Sequential changes to a 63-residue minibinder for a polyhydroxyalkanoic acid synthase

The target is a polyhydroxyalkanoic acid synthase from Myxococcota, and the sequence shown may be a single domain of it.

Target sequence: MGLKHEIHHGLEPDLAKKAIDKAMEAYSARFADYNPRFEWKSDSRGELGFKAKGVTVDGSIEIVGSKILVDLDVPFLLRVFKGKAMDVIDREVKKWVEKARNGEI

Starting binder sequence: SKKAILDFLFRKGLAVYLKIVNLKELKAKNPGPKGKKIQKEIDKYKRILNRYQKAYAEVEAMQ

A model of the two together, with the target as the first chain:
Amino acid sequence: MGLKHEIHHGLEPDLAKKAIDKAMEAYSARFADYNPRFEWKSDSRGELGFKAKGVTVDGSIEIVGSKILVDLDVPFLLRVFKGKAMDVIDREVKKWVEKARNGEI
Amino acid sequence: SKKAILDFLFRKGLAVYLKIVNLKELKAKNPGPKGKKIQKEIDKYKRILNRYQKAYAEVEAMQ
């Protein structure tokens, strides 16, 4: 069992949610060829992933206090590529959290 | 560029993975000697996928 990826945000919950929405738009653009998806399942938890024919990657992003927790369930045969997907999400979430902190969204 | 090479290796690796998934489905439908031949193809593509992932990791680690 691996640890979830943690990102500090320091925002009010509604603003953190907006930052995540912007980050997920960037994630979807990066993986456009793979049928990307994102959907809020509650006020604080969303599900993300992509599905190409025969391949499914699922994940979650959740606001818990001052942290954003990200998890990806990547097939073992693709384990080296998990880092790339996580790096894209981490970078975009951090970017939009900072933009939100600066009043830019 | 490093970013372009990593994107290329990722896309190629994913395409090979999809081939493996399709071959596993075909093997499930074809037990016996034909299934053994399909398994040899699966093993071939697993080695190809490993090479793409190894190359990815090496390029990612470059300065």
């Amino acid at each position: 069992m691996g640890l979830k990826h943690e990102i500090h945000h320091g925002l009010e919950p509604d603003l953190a949610k907006k930052a995540i929405d912007k980050a997920m738009e960037a994630y979807s653009a990066r993986f456009a060829d793979y049928n990307p998806r994102f959907e809020w399942k509650s006020d604080s938890r969303g599900e993300l992933g992509f599905k190409a024919k025969g391949v499914t990657v699922d994940g979650s992003i959740e606001i818990v206090g001052s942290k954003i927790l990200v998890d990806l369930d990547v097939p073992f045969l693709l384990r080296v590529f998990k880092g790339k997907a996580m790096d894209v999400i981490d970078r975009e979430v951090k970017k939009w959290v900072e933009k939100a902190r600066n009043g830019e969204i | 560029s490093k970013k372009a090479i990593l994107d290329f290796l990722f896309r190629k690796g994913l395409a090979v993975y999809l081939k493996i998934v399709n071959l596993k489905e075909l093997k499930a439908k074809n037990p016996g000697p034909k299934g053994k031949k399909i398994q040899k193809e699966i093993d071939k593509y697993k080695r190809i996928l490993n090479r793409y992932q190894k190359a990815y990791a090496e390029v990612e680690a470059m300065q």

Every structure and every outcome described here comes from computation; nothing has been measured in an assay.

The first round makes one change to the starting binder, G13E. G13 sits in the binder's helix 1, where it makes only slight contact with the target's F81. The change is predicted to impair binding, and the starting design remains the current lead. The variant has no reliably predicted pose, so no contacts can be assigned to E13. One plausible reason is that a larger, charged side chain is poorly suited to a spot beside an aromatic residue, where glycine takes up almost no room.

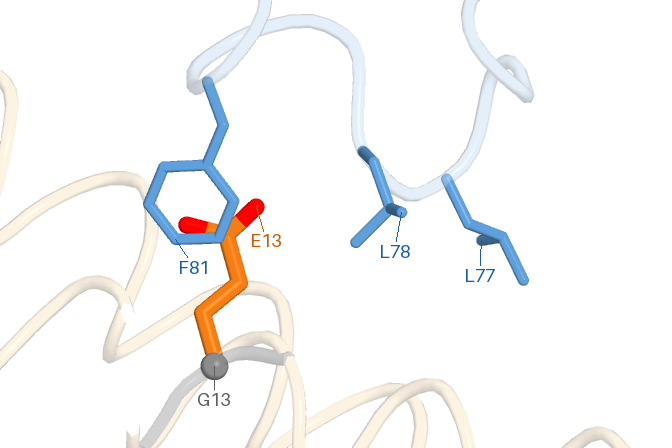
Close-up of G13E, with the variant laid onto the earlier design's pose; the old side chain is gray, the new one orange, and the target's L77, L78 and F81 blue. Each close-up shows one of several predicted models, with close polar atoms joined by dashes; some don't hold up in repeat predictions, and the text doesn't count them.

The second round tests K3E, near the start of the binder's helix 1. K3 has no lasting contact with the target. With glutamate in its place, the design is predicted to bind better, and K3E is carried forward into a new current lead. E3 forms a salt bridge with the target's R91. Elsewhere, the binder's D7 adds a salt bridge with R30 to the one it has with K84, F10 gains contact with A85, and L14 gains contact with F50. The binder's Y17 moves off V55, and its E60 is no longer close to the like-charged D87 of the target. The likely reason is charge: this end of the site is rich in arginine and lysine, which favors an acidic side chain over a basic one.

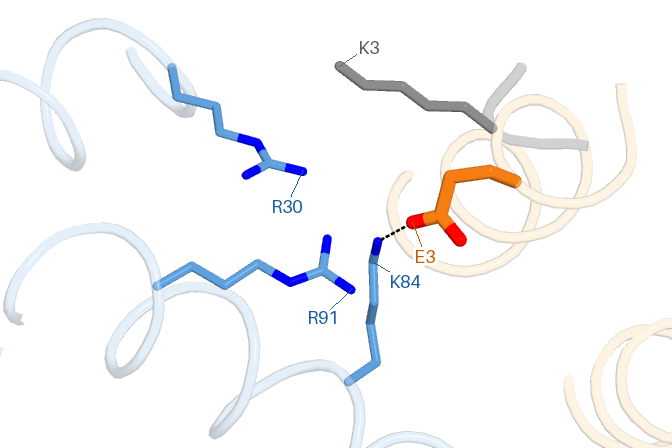
Close-up of K3E, with the target's R30, K84 and R91.

Next comes L14G, in the middle of the binder's helix 1. L14 rests against two aromatic residues of the target, Y34 in a loop and F50 in a strand. Predicted binding is far weaker, and L14 stays in the current lead. The model no longer places the binder with confidence, so there are no new contacts to report. Glycine has no side chain with which to cover Y34 and F50, and the loss of that nonpolar contact probably accounts for much of the damage.

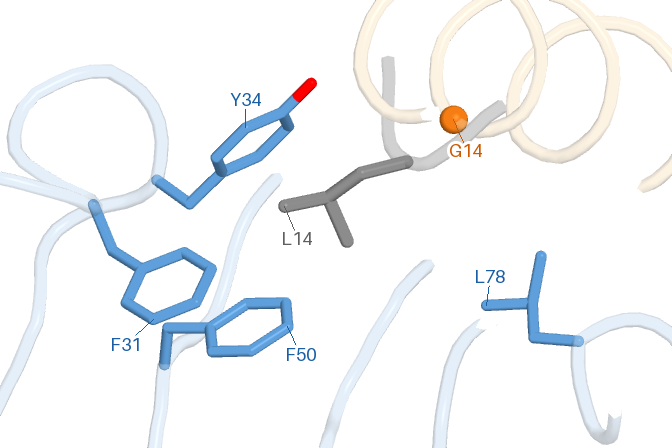
Close-up of L14G, with the target's F31, Y34, F50 and L78.

The following round combines three changes: R11F and K24E in the binder's helix 1, and A57T in its helix 2. R11 lies along the target's F31, sits close to the like-charged R30, and makes a hydrogen bond to Y34 through its own backbone. K24 has slight contact with L77, and A57 has slight contact with V80. Taken together, the changes leave predicted binding about where it was, and none is kept. F11 now lies against both R30 and F31, but its backbone hydrogen bond to Y34 is no longer seen. E24 touches nothing lasting, T57 meets V80 as lightly as alanine did, and the binder's L14 loses its contact with Y34. Gains and losses may cancel here, and the round cannot say what each change does alone.

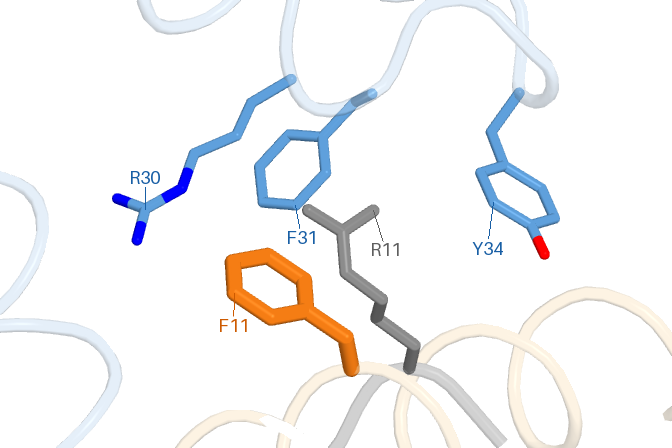
Close-up of R11F, with the target's R30, F31 and Y34.

N50A is a single change in the binder's helix 2. N50 has no lasting contact with the target. The variant is predicted to bind about as well as the current lead, which is left as it is. A50 has no lasting contact either, so replacing a polar side chain with a small nonpolar one appears to matter little at a position that does not meet the target.

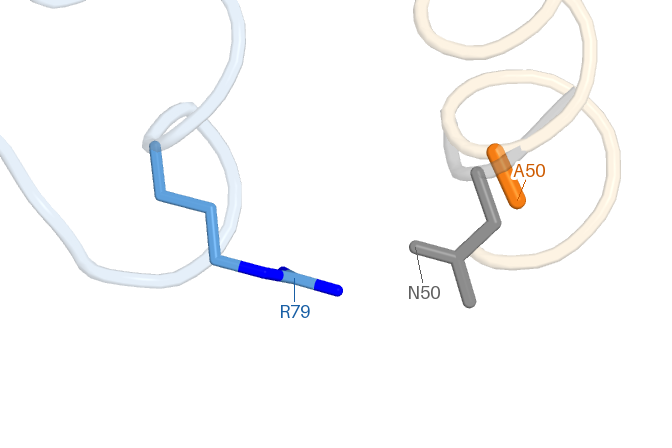
Close-up of N50A, with the target's R79.

Another round replaces N22 with glutamate, N22E, towards the end of the binder's helix 1. The side chain of N22 hydrogen-bonds to the backbone of the target's K53. Predicted binding is essentially unchanged, and N22 is retained. E22 makes no lasting contact, so the hydrogen bond is lost without a visible penalty. It probably contributes little in this model.

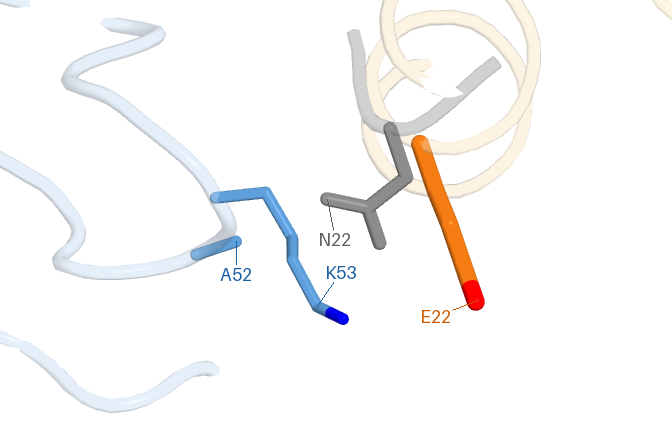
Close-up of N22E, with the target's A52 and K53.

The same position is then changed to serine, N22S. The starting point is again the side-chain hydrogen bond from N22 to the backbone of the target's K53. Once more the prediction hardly moves, and the current lead keeps N22. S22 is also without lasting contact. A charged residue and a small polar one thus give the same result, which supports the inference that the bond to K53 is dispensable.

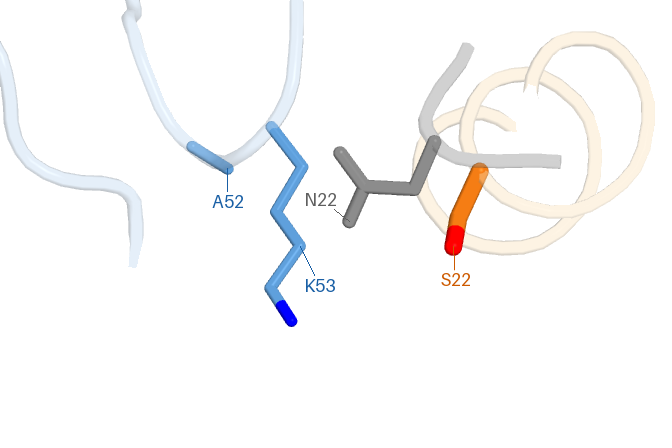
Close-up of N22S, with the target's A52 and K53.

I48M falls in the binder's helix 2, at a residue with no lasting target contact. This change, too, has no clear effect on predicted binding, and I48 stays. M48 remains clear of the target, while the binder's E25 loses its contact with K53. Exchanging one nonpolar side chain for another away from the interface would be expected to have little direct effect.

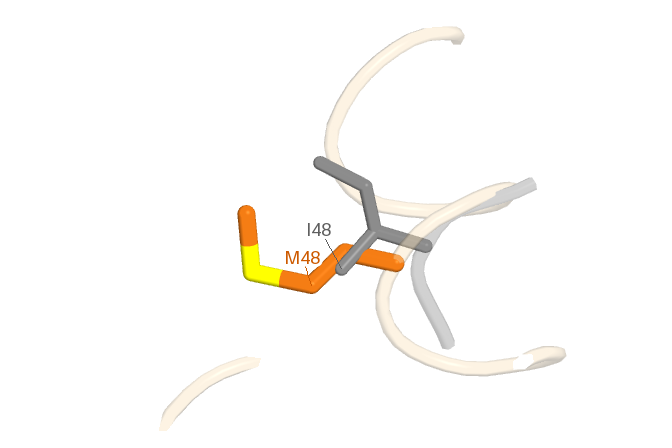
Close-up of I48M, where no target residue is close enough to be drawn.

Three changes in the binder's helix 1 arrive together in the next round: E3N, L14K and E25Y. E3 holds the salt bridge with the target's R91, L14 rests against Y34 and F50, and E25 lies against K53. The combination is a much poorer predicted binder, and the current lead is unchanged. Its pose is too uncertain for any contacts to be read. Putting a charged lysine where a nonpolar side chain faced two aromatic rings is a plausible source of harm, but E3N also removes a charge that paired with R91, and the round does not separate the three.

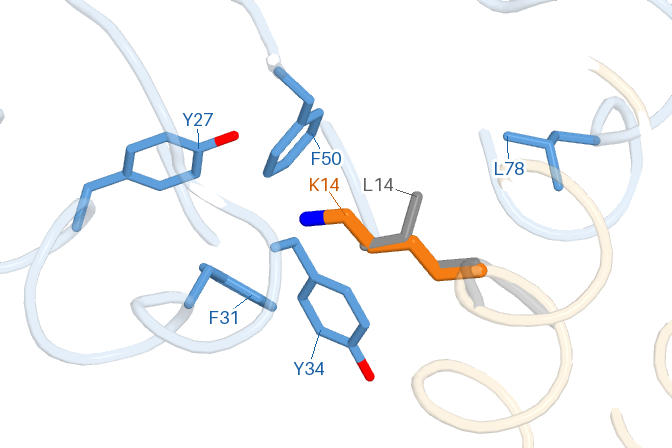
Close-up of L14K, with the variant laid onto the earlier design's pose, and the target's Y27, F31, Y34, F50 and L78.

Another combination in helix 1 joins E3K, K12E and E25A. E3 again starts from its salt bridge with the target's R91, K12 has no lasting contact, and E25 lies against K53. Predicted binding comes out about level with the current lead, which stands. The binder shifts on the target. K3 has only slight contact with the target's D33, and neither E12 nor A25 makes a lasting one. The binder's D7 gives up its salt bridges with R30 and K84 for a hydrogen bond to Y34, and F10 leaves F31 for Y34 and A52. The new contacts may offset the lost charge pairs, but with three changes and a moved pose, this says little about E3K itself.

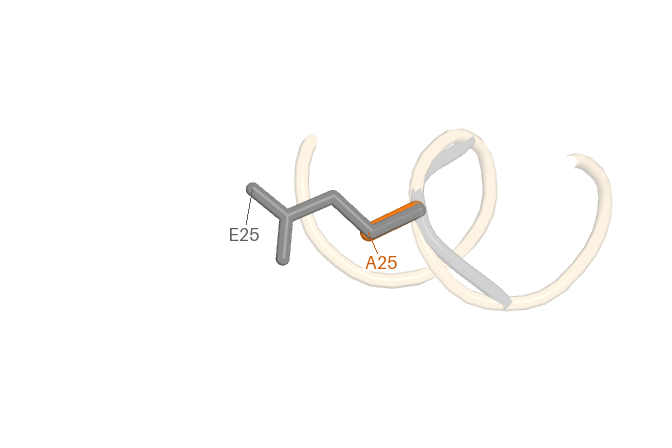
Close-up of E25A, with the old binder laid onto the new pose; no target residue is close enough to be drawn.

R11Q is tried alone. R11 still sits near the like-charged R30 of the target, lies along F31, and hydrogen-bonds to Y34 through its backbone. The result is no appreciable change in predicted binding, and R11 is kept. Q11 retains both the contact with F31 and the backbone hydrogen bond to Y34, while the binder's L18 gains contact with F50. Removing the like charge with a side chain that is still polar seems to bring no clear benefit.

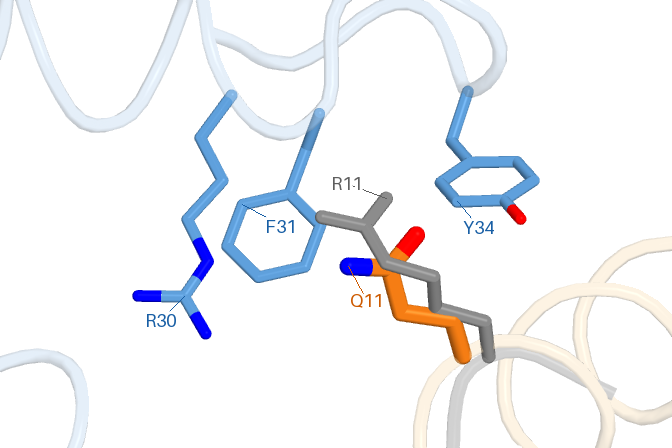
Close-up of R11Q, with the target's R30, F31 and Y34.

A57T now appears as a single change in the binder's helix 2. A57 has slight contact with the target's V80. The variant is predicted to improve binding, and A57T is carried forward into a new current lead. T57 touches V80 no more firmly than alanine did. The binder's L18 gains contact with F50 and E25 loses contact with K53, but these small shifts do not clearly explain the improvement.

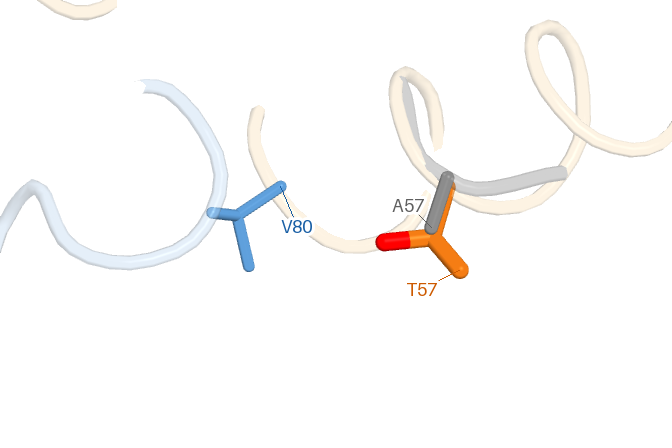
Close-up of A57T, with the target's V80.

The next round changes D7N and I20V in the binder's helix 1 and Y56F in its helix 2. D7 forms salt bridges with the target's R30 and K84, I20 lies against L77, and Y56 covers V80 and F81. Together the changes are predicted to impair binding severely, and all three are left out of the current lead. N7 keeps only a hydrogen bond to K84, V20 meets L77 lightly, and F56 still covers V80 and F81 and also reaches K84. The pose shifts: the binder's Y17 and L18 move onto V55, while F10 loses F31, K84 and A85. Losing the negative charge of D7 between two basic residues is a reasonable suspect, though the shared result cannot confirm it.

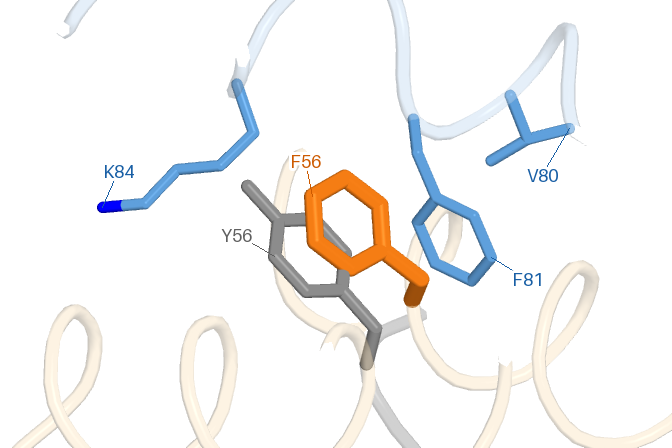
Close-up of Y56F, with the target's V80, F81 and K84.

A further round combines R11F and V16A in the binder's helix 1 with K46L in its helix 2. R11 lies along the target's F31 near the like-charged R30, with hydrogen bonds from its side chain to the backbone of R30 and from its own backbone to Y34. V16 has no lasting contact, and K46 lies against L77. Predicted binding is stronger, and all three changes are carried forward into a new current lead. F11 now rests against R30, F31 and V88, L46 keeps the contact with L77, and A16 remains clear of the target. The binder's D7 exchanges its salt bridge with R30 for one with R91, F10 trades F31 for V88, and L14 trades Y34 for F31. Nonpolar side chains probably suit F31, V88 and L77 better than charged ones, but the credit cannot be divided among the three changes.

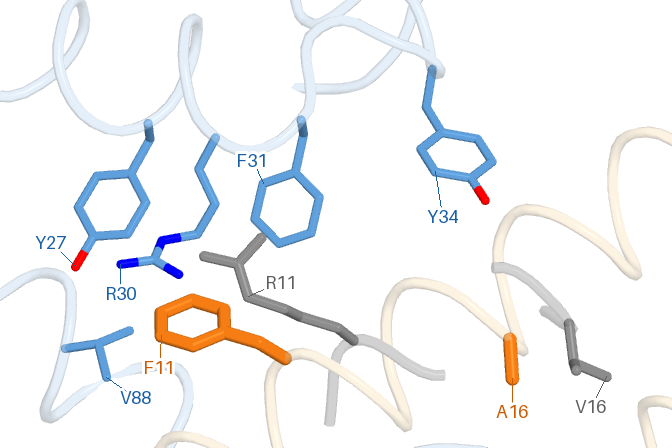
Close-up of R11F and V16A, with the target's Y27, R30, F31, Y34 and V88.

K19Y alters a helix 1 residue of the binder that has only slight contact with the target's Y34. This variant is a poorer predicted binder, and K19 stays in the current lead. Y19 makes no lasting contact. The loss of so slight a touch does not obviously explain the result, and the cause remains open.

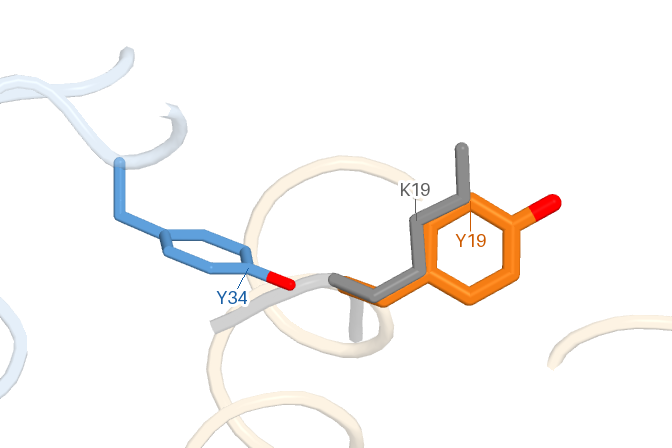
Close-up of K19Y, with the target's Y34.

Y56L returns to the binder's helix 2, where Y56 covers the target's V80, F81 and K84. Predicted binding drops sharply, and Y56 is kept. No dependable pose emerges, so the contacts of L56 are unknown. Leucine is nonpolar but lacks the aromatic ring, which suggests that the ring matters against this surface.

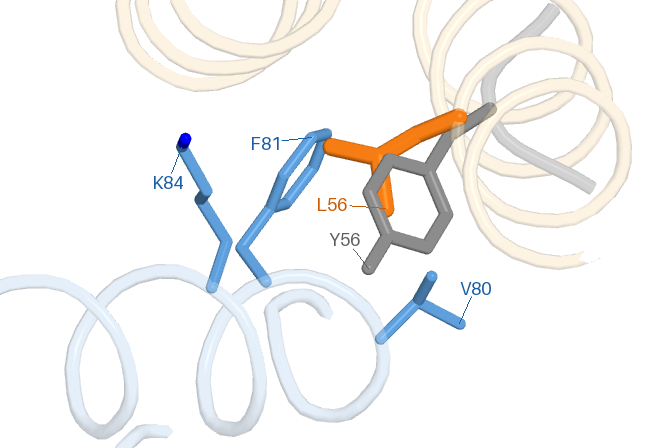
Close-up of Y56L, with the target's V80, F81 and K84.

The best design overall is therefore the one carrying K3E, A57T, R11F, V16A and K46L. It is predicted to bind far better than the starting binder, and its interface is modelled with confidence.

Final binder sequence: SKEAILDFLFFKGLAAYLKIVNLKELKAKNPGPKGKKIQKEIDKYLRILNRYQKAYTEVEAMQ

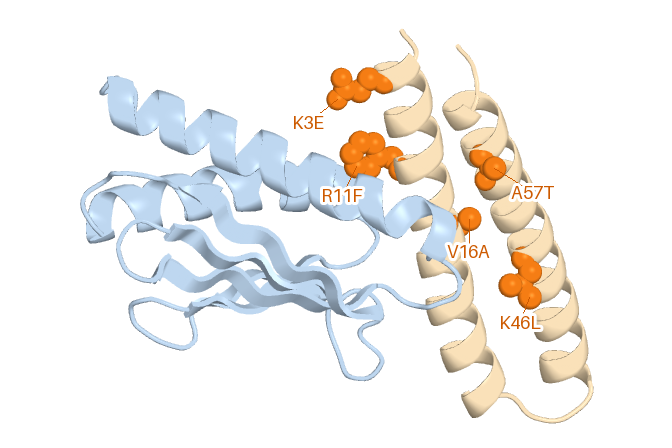
The whole final complex, with the target in pale blue, the binder in pale orange, and the side chains that differ from the start shown as orange spheres.

The predictions favor a two-helix binder that matches a site combining nonpolar and aromatic surface with a cluster of basic residues. Along helix 1, position 14 needs a nonpolar side chain for the target's aromatic residues: glycine is strongly disfavored there, and lysine fares badly within a group of changes. Position 11 tolerates arginine or glutamine, while phenylalanine belongs to one neutral and one favorable combination, so its own benefit is likely but unproven. F10, Y17 and L18 also supply nonpolar contact in the final model, although none of them is varied.

Acidic side chains at positions 3 and 7 suit the target's R30, K84 and R91. The case is clearest for K3E, made alone; the later return to lysine came with other changes and a shifted pose, with no clear loss. D7 is best kept acidic, with the caution that D7N was tested only in company.

On helix 2, position 56 calls for an aromatic side chain, since leucine is strongly disfavored. Whether tyrosine's hydroxyl is needed remains unsettled, because phenylalanine was tried only in a harmful group. Leucine at position 46 suits the target's L77, again with shared credit. Q53, never varied, hydrogen-bonds through its side chain to the backbone of L77 and is a sensible residue to keep. Threonine at position 57 is favored for reasons the contacts do not show.

What to avoid is a charged side chain at position 13, tyrosine at position 19, and any loss of nonpolar cover at position 14. Positions 22, 48 and 50 tolerate the substitutions tried, so they offer freedom but little predicted gain.